The target, a colicin E3-like ribonuclease domain-containing protein from Clostridia: MRLKIRRNKHLIPYSPPSFLEDCFILSKRIEGKKTWKSRDGKRLYQWDSQHGDVEIYSAKNGVHLGSADKITGRTIKPAVKGRKLSDV

The starting binder, a nanobody: QVKLQESGGGLVQPGESLTLSCAVSVRDFEKGQMGWYRQAPGKQREMVASINSRGRVFYLDSVKGRFTVSRDNTKNTVKLQMNSLKPEDTAIYYCNAVLWDEDDDYFYWGQGTQVTVSS

In silico complex, binder last:
Amino acid sequence: MRLKIRRNKHLIPYSPPSFLEDCFILSKRIEGKKTWKSRDGKRLYQWDSQHGDVEIYSAKNGVHLGSADKITGRTIKPAVKGRKLSDV
Amino acid sequence: QVKLQESGGGLVQPGESLTLSCAVSVRDFEKGQMGWYRQAPGKQREMVASINSRGRVFYLDSVKGRFTVSRDNTKNTVKLQMNSLKPEDTAIYYCNAVLWDEDDDYFYWGQGTQVTVSS
């Protein structure tokens, strides 16, 4: 078996409890990542394992809208200019 | 093995109703996300209605107020009540289940059932 050696940063896996339990898992990964859709369908969410929070994107055009707290879903970080998901 | 079996599709006139049903043969059905996607010719498959394990529901904007998704965790069935059908609702409708094991999500699809709303 070939072993791929990589240098991992400390990563924080997604785990409940989370507001994402009230959201809807998409049938496809976007940019290779599991993606949730909000209850009103207007937002997409992806887990940020580096910071342990949830990235928020517009479901319409993929534009980054900020980061949310895992538990409450409230925005805790602002949008990063130019950050965008493709193929939403 | 997981099997999803859809029923209830057909040809109807505008304004009529149909009920789609999906029998899902799995363990732990109640822990899954269940729903319906549709695909019209030349278009991408889109989520029409979904109901997750916490009982929350999603509806595509164009079907809100006309379609109702429901699940029966004792019979392992998912239903889609489609009222006030329009020609724009013409598509193949697919039952979808998102089921878990310890480490991953698994996506399962039914064979699809044709819904045709005549113009």

Numbering is sequential along each chain rather than by an antibody scheme. Nothing here is measured in a lab: the structures come from a prediction model, and each effect is called from its score for the interface.

The site centers on the target's stretch from E21 to S27. Acidic E21 and D22 sit in a helix, followed by a loop carrying hydrophobic F24, I25 and L26, with basic K34, K37 and R39 nearby. The binder's CDR2 (S50 to F58) meets the acidic pair and F24, while CDR3 (V98 to F107) covers I25 to S27 and reaches K34. Binder Q33, in CDR1, hydrogen-bonds to the I25 backbone. This design is the first baseline.

## Round 1

N52V+V57W+V98L+D105Y is predicted to bind far more weakly. No reliable pose emerges, so only the old contacts offer clues. Valine cannot make N52's side-chain hydrogen bonds to the target backbone at E21 and C23, and tyrosine cannot replace D105's salt bridge to target K34.

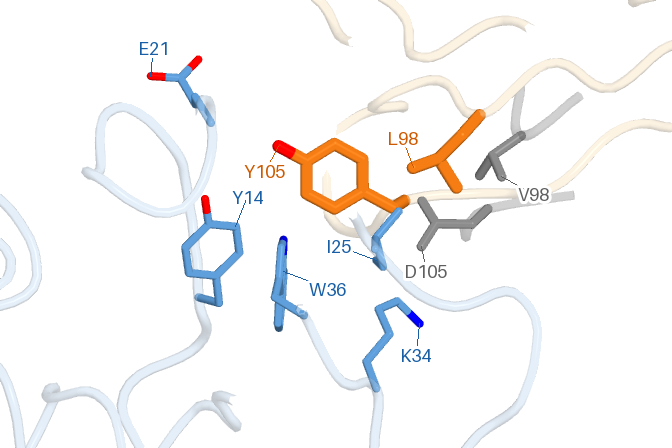
Binder swaps D105Y and V98L near target I25, K34 and W36, with old side chains gray, new ones orange and target residues blue. Here and below, any dashes link polar atoms that lie close in one sampled model; the text follows the consensus of the predictions, so the two can differ.

## Round 2

With R54Y+R56P+F58W+D105V, predicted binding is much weaker. The model cannot place the binder confidently. The swaps remove the charges that paired binder R54 with target E21 and D22, R56 with D22, and D105 with K34, a plausible combined cost.

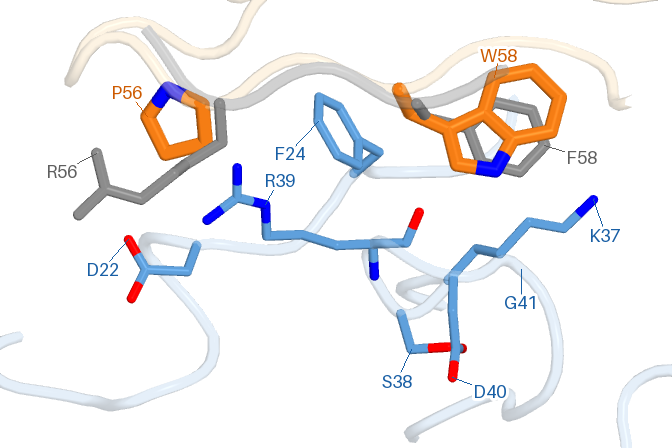
Binder F58W and R56P beside target D22, F24, K37 and R39.

## Round 3

F107S is predicted to improve binding and becomes the baseline. The phenylalanine lay against target I25, L26 and S27. Serine touches only S27 but hydrogen-bonds to its backbone, which may outweigh the lost packing. Binder D105 also changes salt-bridge partner, from target K34 to R29.

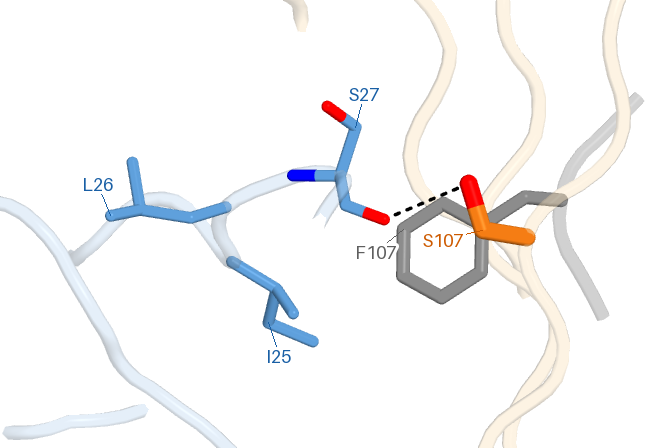
Binder F107S beside target I25, L26 and S27.

## Round 4

Q33I+S50L+F58W+D104W is far inferior by the score and yields no dependable pose. Isoleucine lacks the amide with which Q33 can bond to the target's I25 backbone, and D104's salt bridge to target R29 is removed. Larger side chains at 50 and 58 may also crowd target F24.

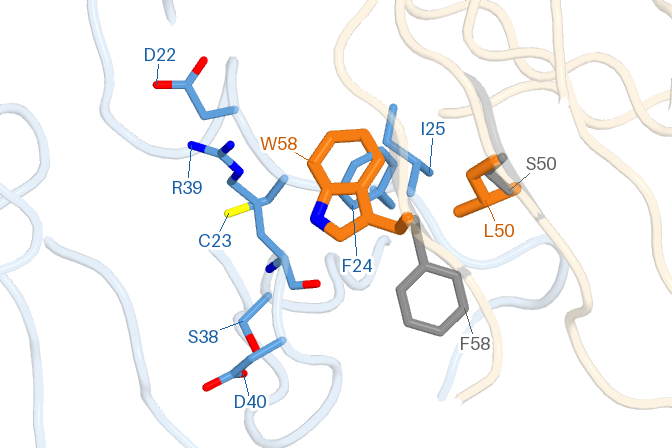
Binder F58W and S50L near target F24, with the variant laid onto the earlier design's pose.

## Round 5

F58M+V98Y+L99I+D105E is expected to reduce affinity sharply. Locally, little looks amiss: M58 adds target R39 to its contacts, Y98 stays on I25, and E105 pairs with both R29 and K34. Elsewhere, binder Y37 and N52 lose hydrogen bonds to the target backbone at S27 and E21, though no single swap can be blamed.

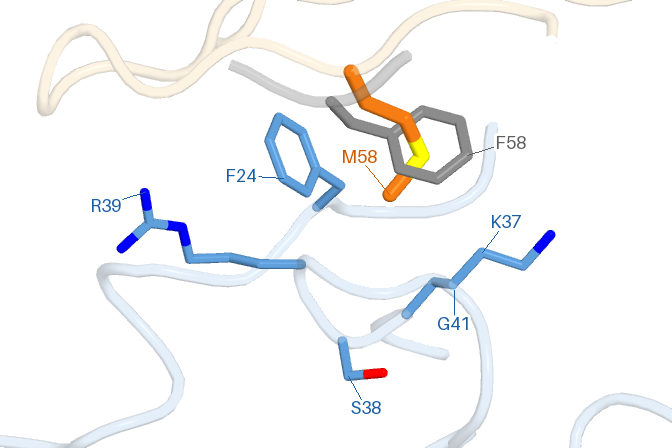
Binder F58M among target F24, K37 and R39.

## Round 6

Q33I+R56K+V57S+D105E is predicted to impair binding severely. As in round 4, replacing Q33 coincides with an unresolved pose. That suggests its bond to the target's I25 backbone matters, but other swaps accompany it both times.

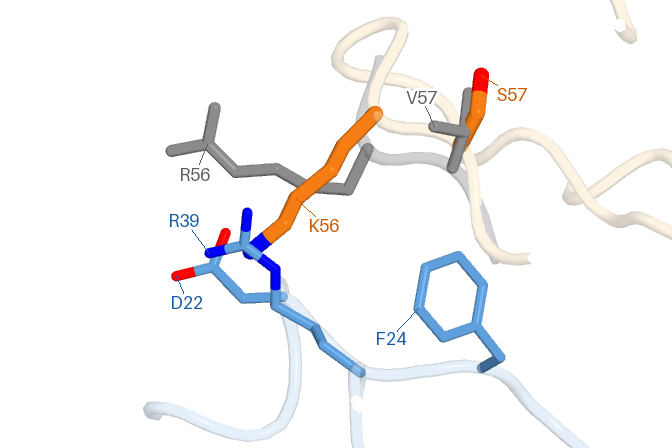
Binder R56K and V57S near target D22, F24 and R39, with the variant overlaid on the earlier design's pose.

## Round 7

R56Y+F58M+V98Y+S107W is predicted to bind more tightly, and all four swaps enter the baseline. Binder R56 paired with target D22 but sat close to the like-charged R39; neutral tyrosine rests against both. M58 reaches R39, Y98 covers I25, and W107 trades serine's hydrogen bond for packing along I25 to S27. Binder N52 gains a bond to the D22 backbone, and D105 regains K34.

Relieved repulsion and broader packing are reasonable explanations, but the credit belongs to the group. F58M and V98Y also appeared in round 5, so their company matters.

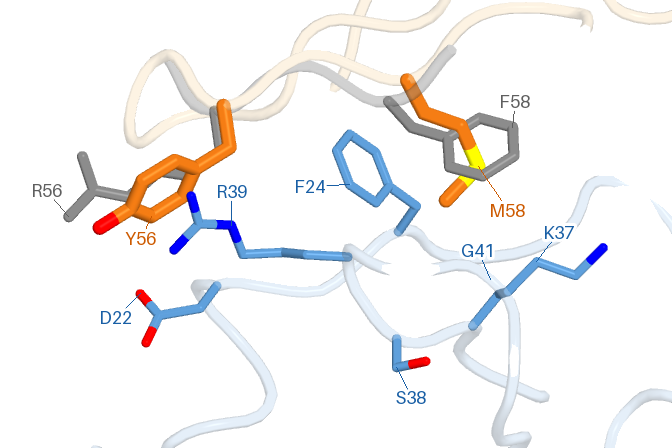
Binder F58M and R56Y beside target D22, F24, K37 and R39.

## Round 8

For S50A+N52H+R54S+Y56H, predicted binding is considerably weaker. Binder N52 bonded to the target backbone at E21, D22 and C23, whereas histidine keeps only E21. S54 gives up arginine's salt bridges to E21 and D22, and H56 leaves D22. CDR2 thus loses most of its hold on the acidic pair.

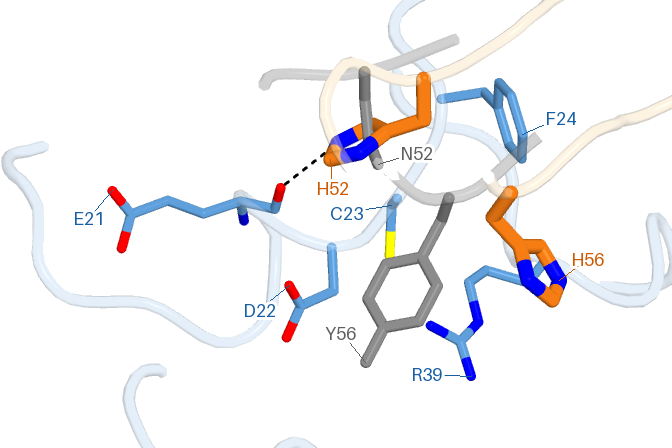
Binder N52H and Y56H near target E21 to F24 and R39.

## Round 9

S50G+N52Y+V57A+D103S is expected to reduce affinity greatly. No trustworthy pose is available to inspect. Binder V57 and D103 had little or no target contact, so suspicion falls on the positions against target F24: glycine removes the side chain at 50, and tyrosine puts a bulky ring in place of N52's compact amide.

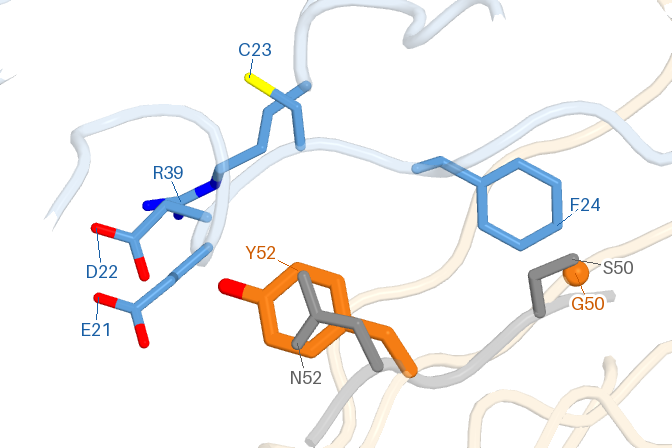
Binder N52Y and S50G near target E21 to F24.

## Round 10

N52D alone is predicted to bind much more weakly. Aspartate has nearly the shape of asparagine and still touches target F24, but it cannot donate hydrogen bonds, and the bonds to the E21 to C23 backbone vanish. A new salt bridge to target R39 evidently does not compensate. Binder R54 also loses E21 and ends up near the like-charged R39.

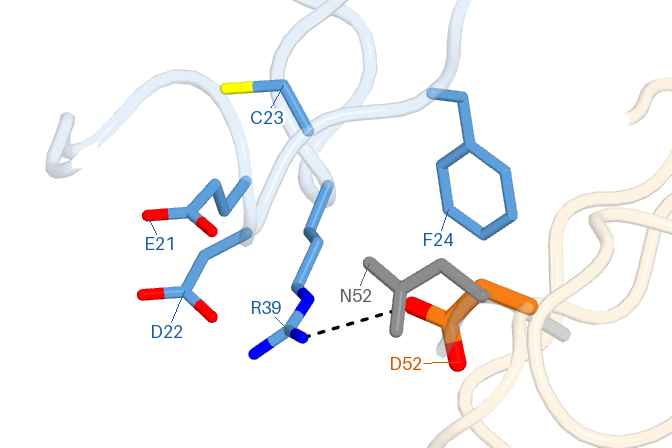
Binder N52D with target E21 to F24 and R39.

## Round 11

S50E+N52D+Y56I+D105F is markedly inferior by the score. Binder D52 again lacks the backbone bonds, and R54 again loses target E21. E50 puts a charge against hydrophobic F24, I56 leaves D22, and F105 forfeits the salt bridges to R29 and K34. Given round 10, N52D may be explanation enough.

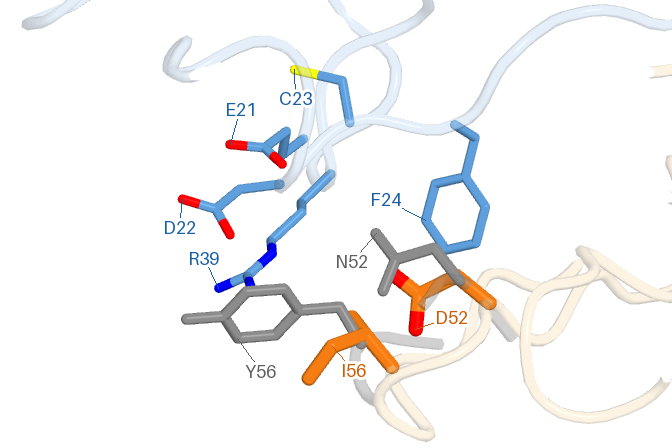
Binder N52D and Y56I near target D22, F24 and R39.

## Round 12

N52L+Y56W+Y98E+W107F is predicted to impair binding heavily. L52 lies against target D22, C23 and F24 without hydrogen-bonding, suggesting that packing cannot stand in for the amide. W56 loses target D22, F107 loses L26, and E98 sets a charge against I25.

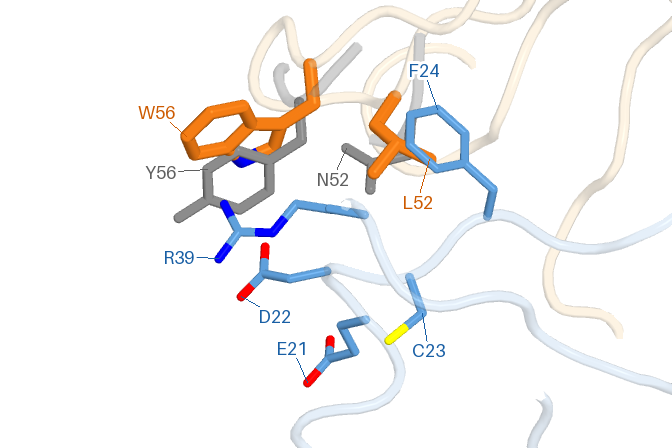
Binder N52L and Y56W beside target E21 to F24 and R39.

## Round 13

With N52R, predicted binding is weaker, though the drop is smaller than for N52D. Arginine can donate hydrogen bonds and keeps those to the target backbone at E21 and C23, perhaps limiting the damage. The D22 bond goes, however, and binder R54 loses its salt bridge to E21, possibly displaced by its longer neighbor.

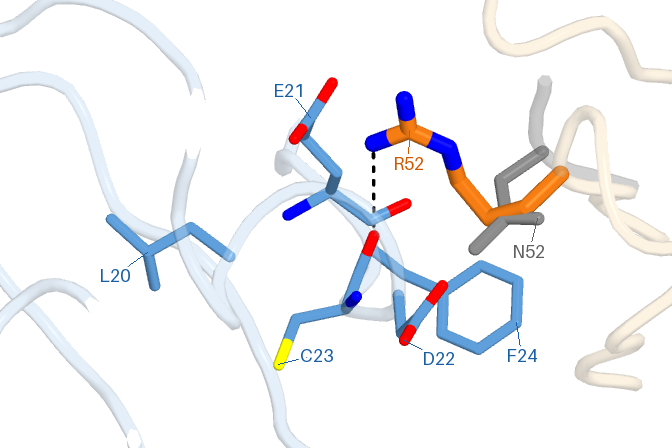
Binder N52R along target L20 to F24.

## Round 14

S50G is expected to reduce affinity substantially. Serine sat against target F24, which glycine hardly reaches, and binder Q33 loses its packing on I25. These modest changes do not fully explain so large an effect; glycine may also loosen the strand leading into CDR2.

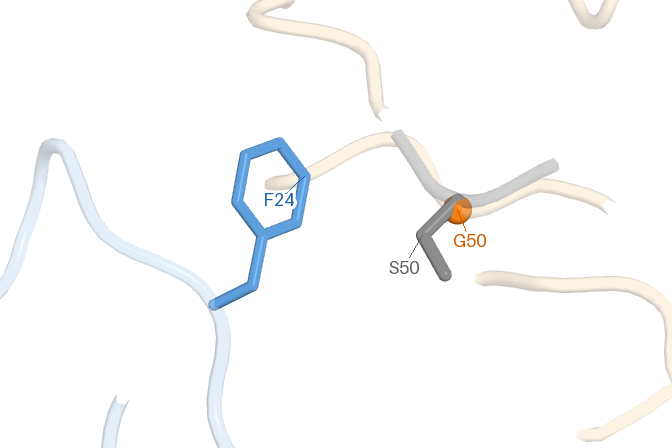
Binder S50G next to target F24.

## Round 15

Y56K is predicted to bind far more weakly. Lysine keeps tyrosine's contacts with target D22 and R39 and adds F24, but brings a positive charge close to R39 without forming a salt bridge to D22. Repulsion is a likely cost, consistent with the interpretation of round 7.

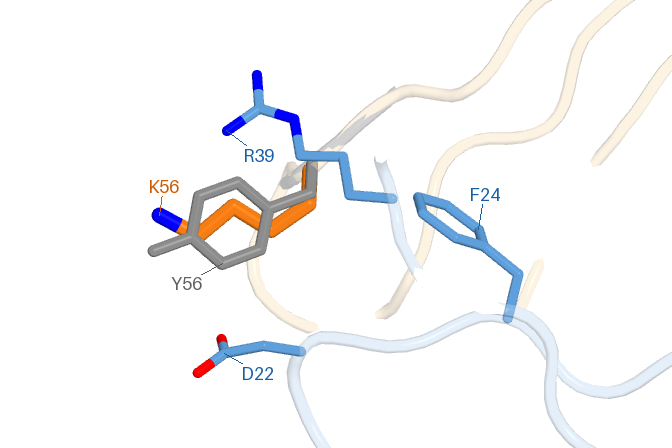
Binder Y56K among target D22, F24 and R39.

## Round 16

Under Y56R+V57T+M58L+L99I, predicted binding is much weaker. The pose shifts: R56 forms a salt bridge with target D22 but no longer rests on R39, and L58 leaves K37 while picking up D22 and C23. Binder Q33 loses both F24 and I25, and new bonds from framework Y37 and R45 to target I25 and S27 apparently fall short of replacing that anchor.

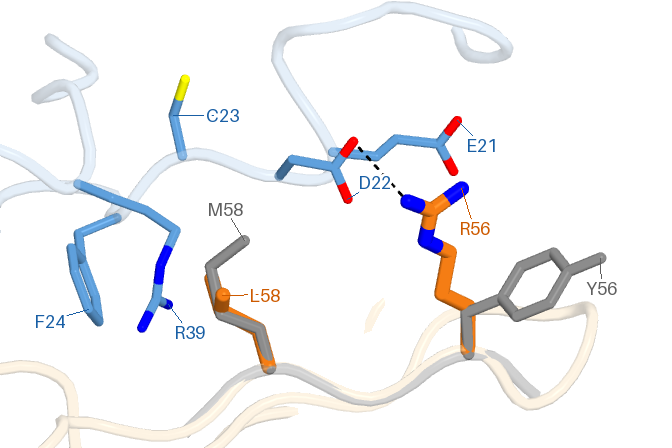
Binder M58L and Y56R near target D22, F24 and R39, with the old binder laid onto the new pose.

## Round 17

V57T+E102R+D105E+Y106G is superior by the score and becomes the baseline. The contacts explain little: T57 only grazes target F24, as valine did, and positions 102 and 106 make no lasting contact before or after. E105 keeps the salt bridge to target K34 but drops R29, while binder W100 gains packing on target W36. A subtle reshaping of CDR3 is possible.

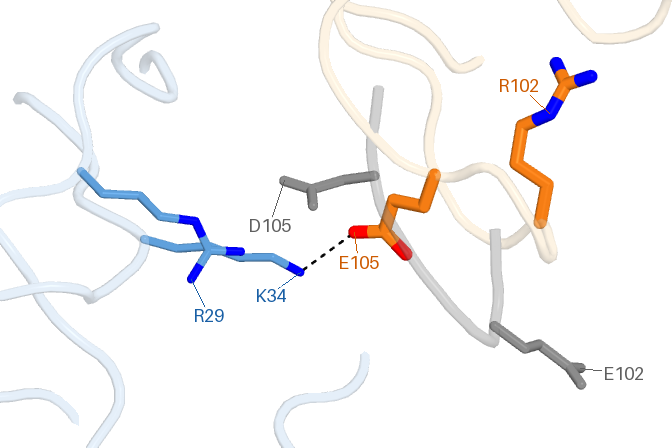
Binder D105E and E102R with target R29 and K34.

## What the target wants

The best design overall comes from round 17 and is predicted to bind far more tightly than the start, with a confidently modelled interface. It carries R56Y+V57T+F58M+V98Y+E102R+D105E+Y106G+F107W.

Its sequence: QVKLQESGGGLVQPGESLTLSCAVSVRDFEKGQMGWYRQAPGKQREMVASINSRGYTMYLDSVKGRFTVSRDNTKNTVKLQMNSLKPEDTAIYYCNAYLWDRDDEGWYWGQGTQVTVSS

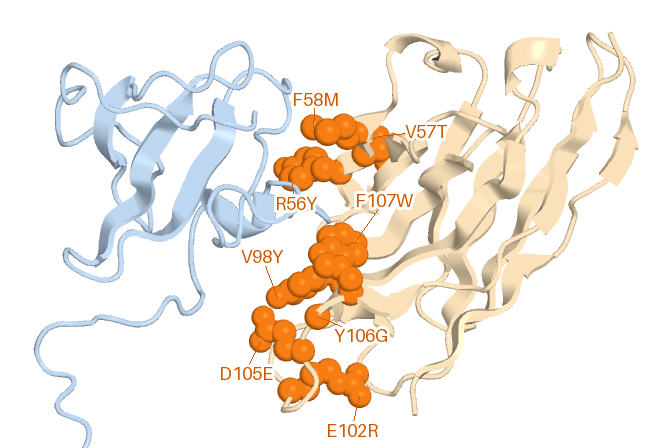
The final complex, target pale blue and binder pale orange, with side chains that differ from the start as orange spheres.

The predictions favor a binder that surrounds target F24 and hydrogen-bonds to the neighboring backbone. Single swaps give the firmest guidance. Binder position 52 favors asparagine, a compact, neutral donor to the backbone at D22 and C23. Position 50 favors serine over glycine against F24, and position 56 favors neutral tyrosine over lysine between D22 and R39.

Grouped swaps give more tentative support to binder Q33 on the I25 backbone, R54 against E21 and D22, flexible M58 across F24, K37 and R39, and an acid at 105 facing K34. Aromatic Y98, W100 and W107 cover target I25 to S27 and W36 in the best design, although serine outdid phenylalanine at 107, so bulk alone is no rule.

The predictions argue against replacing N52, removing the side chain at 50, putting a positive charge near target R39, or giving up backbone hydrogen bonds at 52 for extra packing or a salt bridge.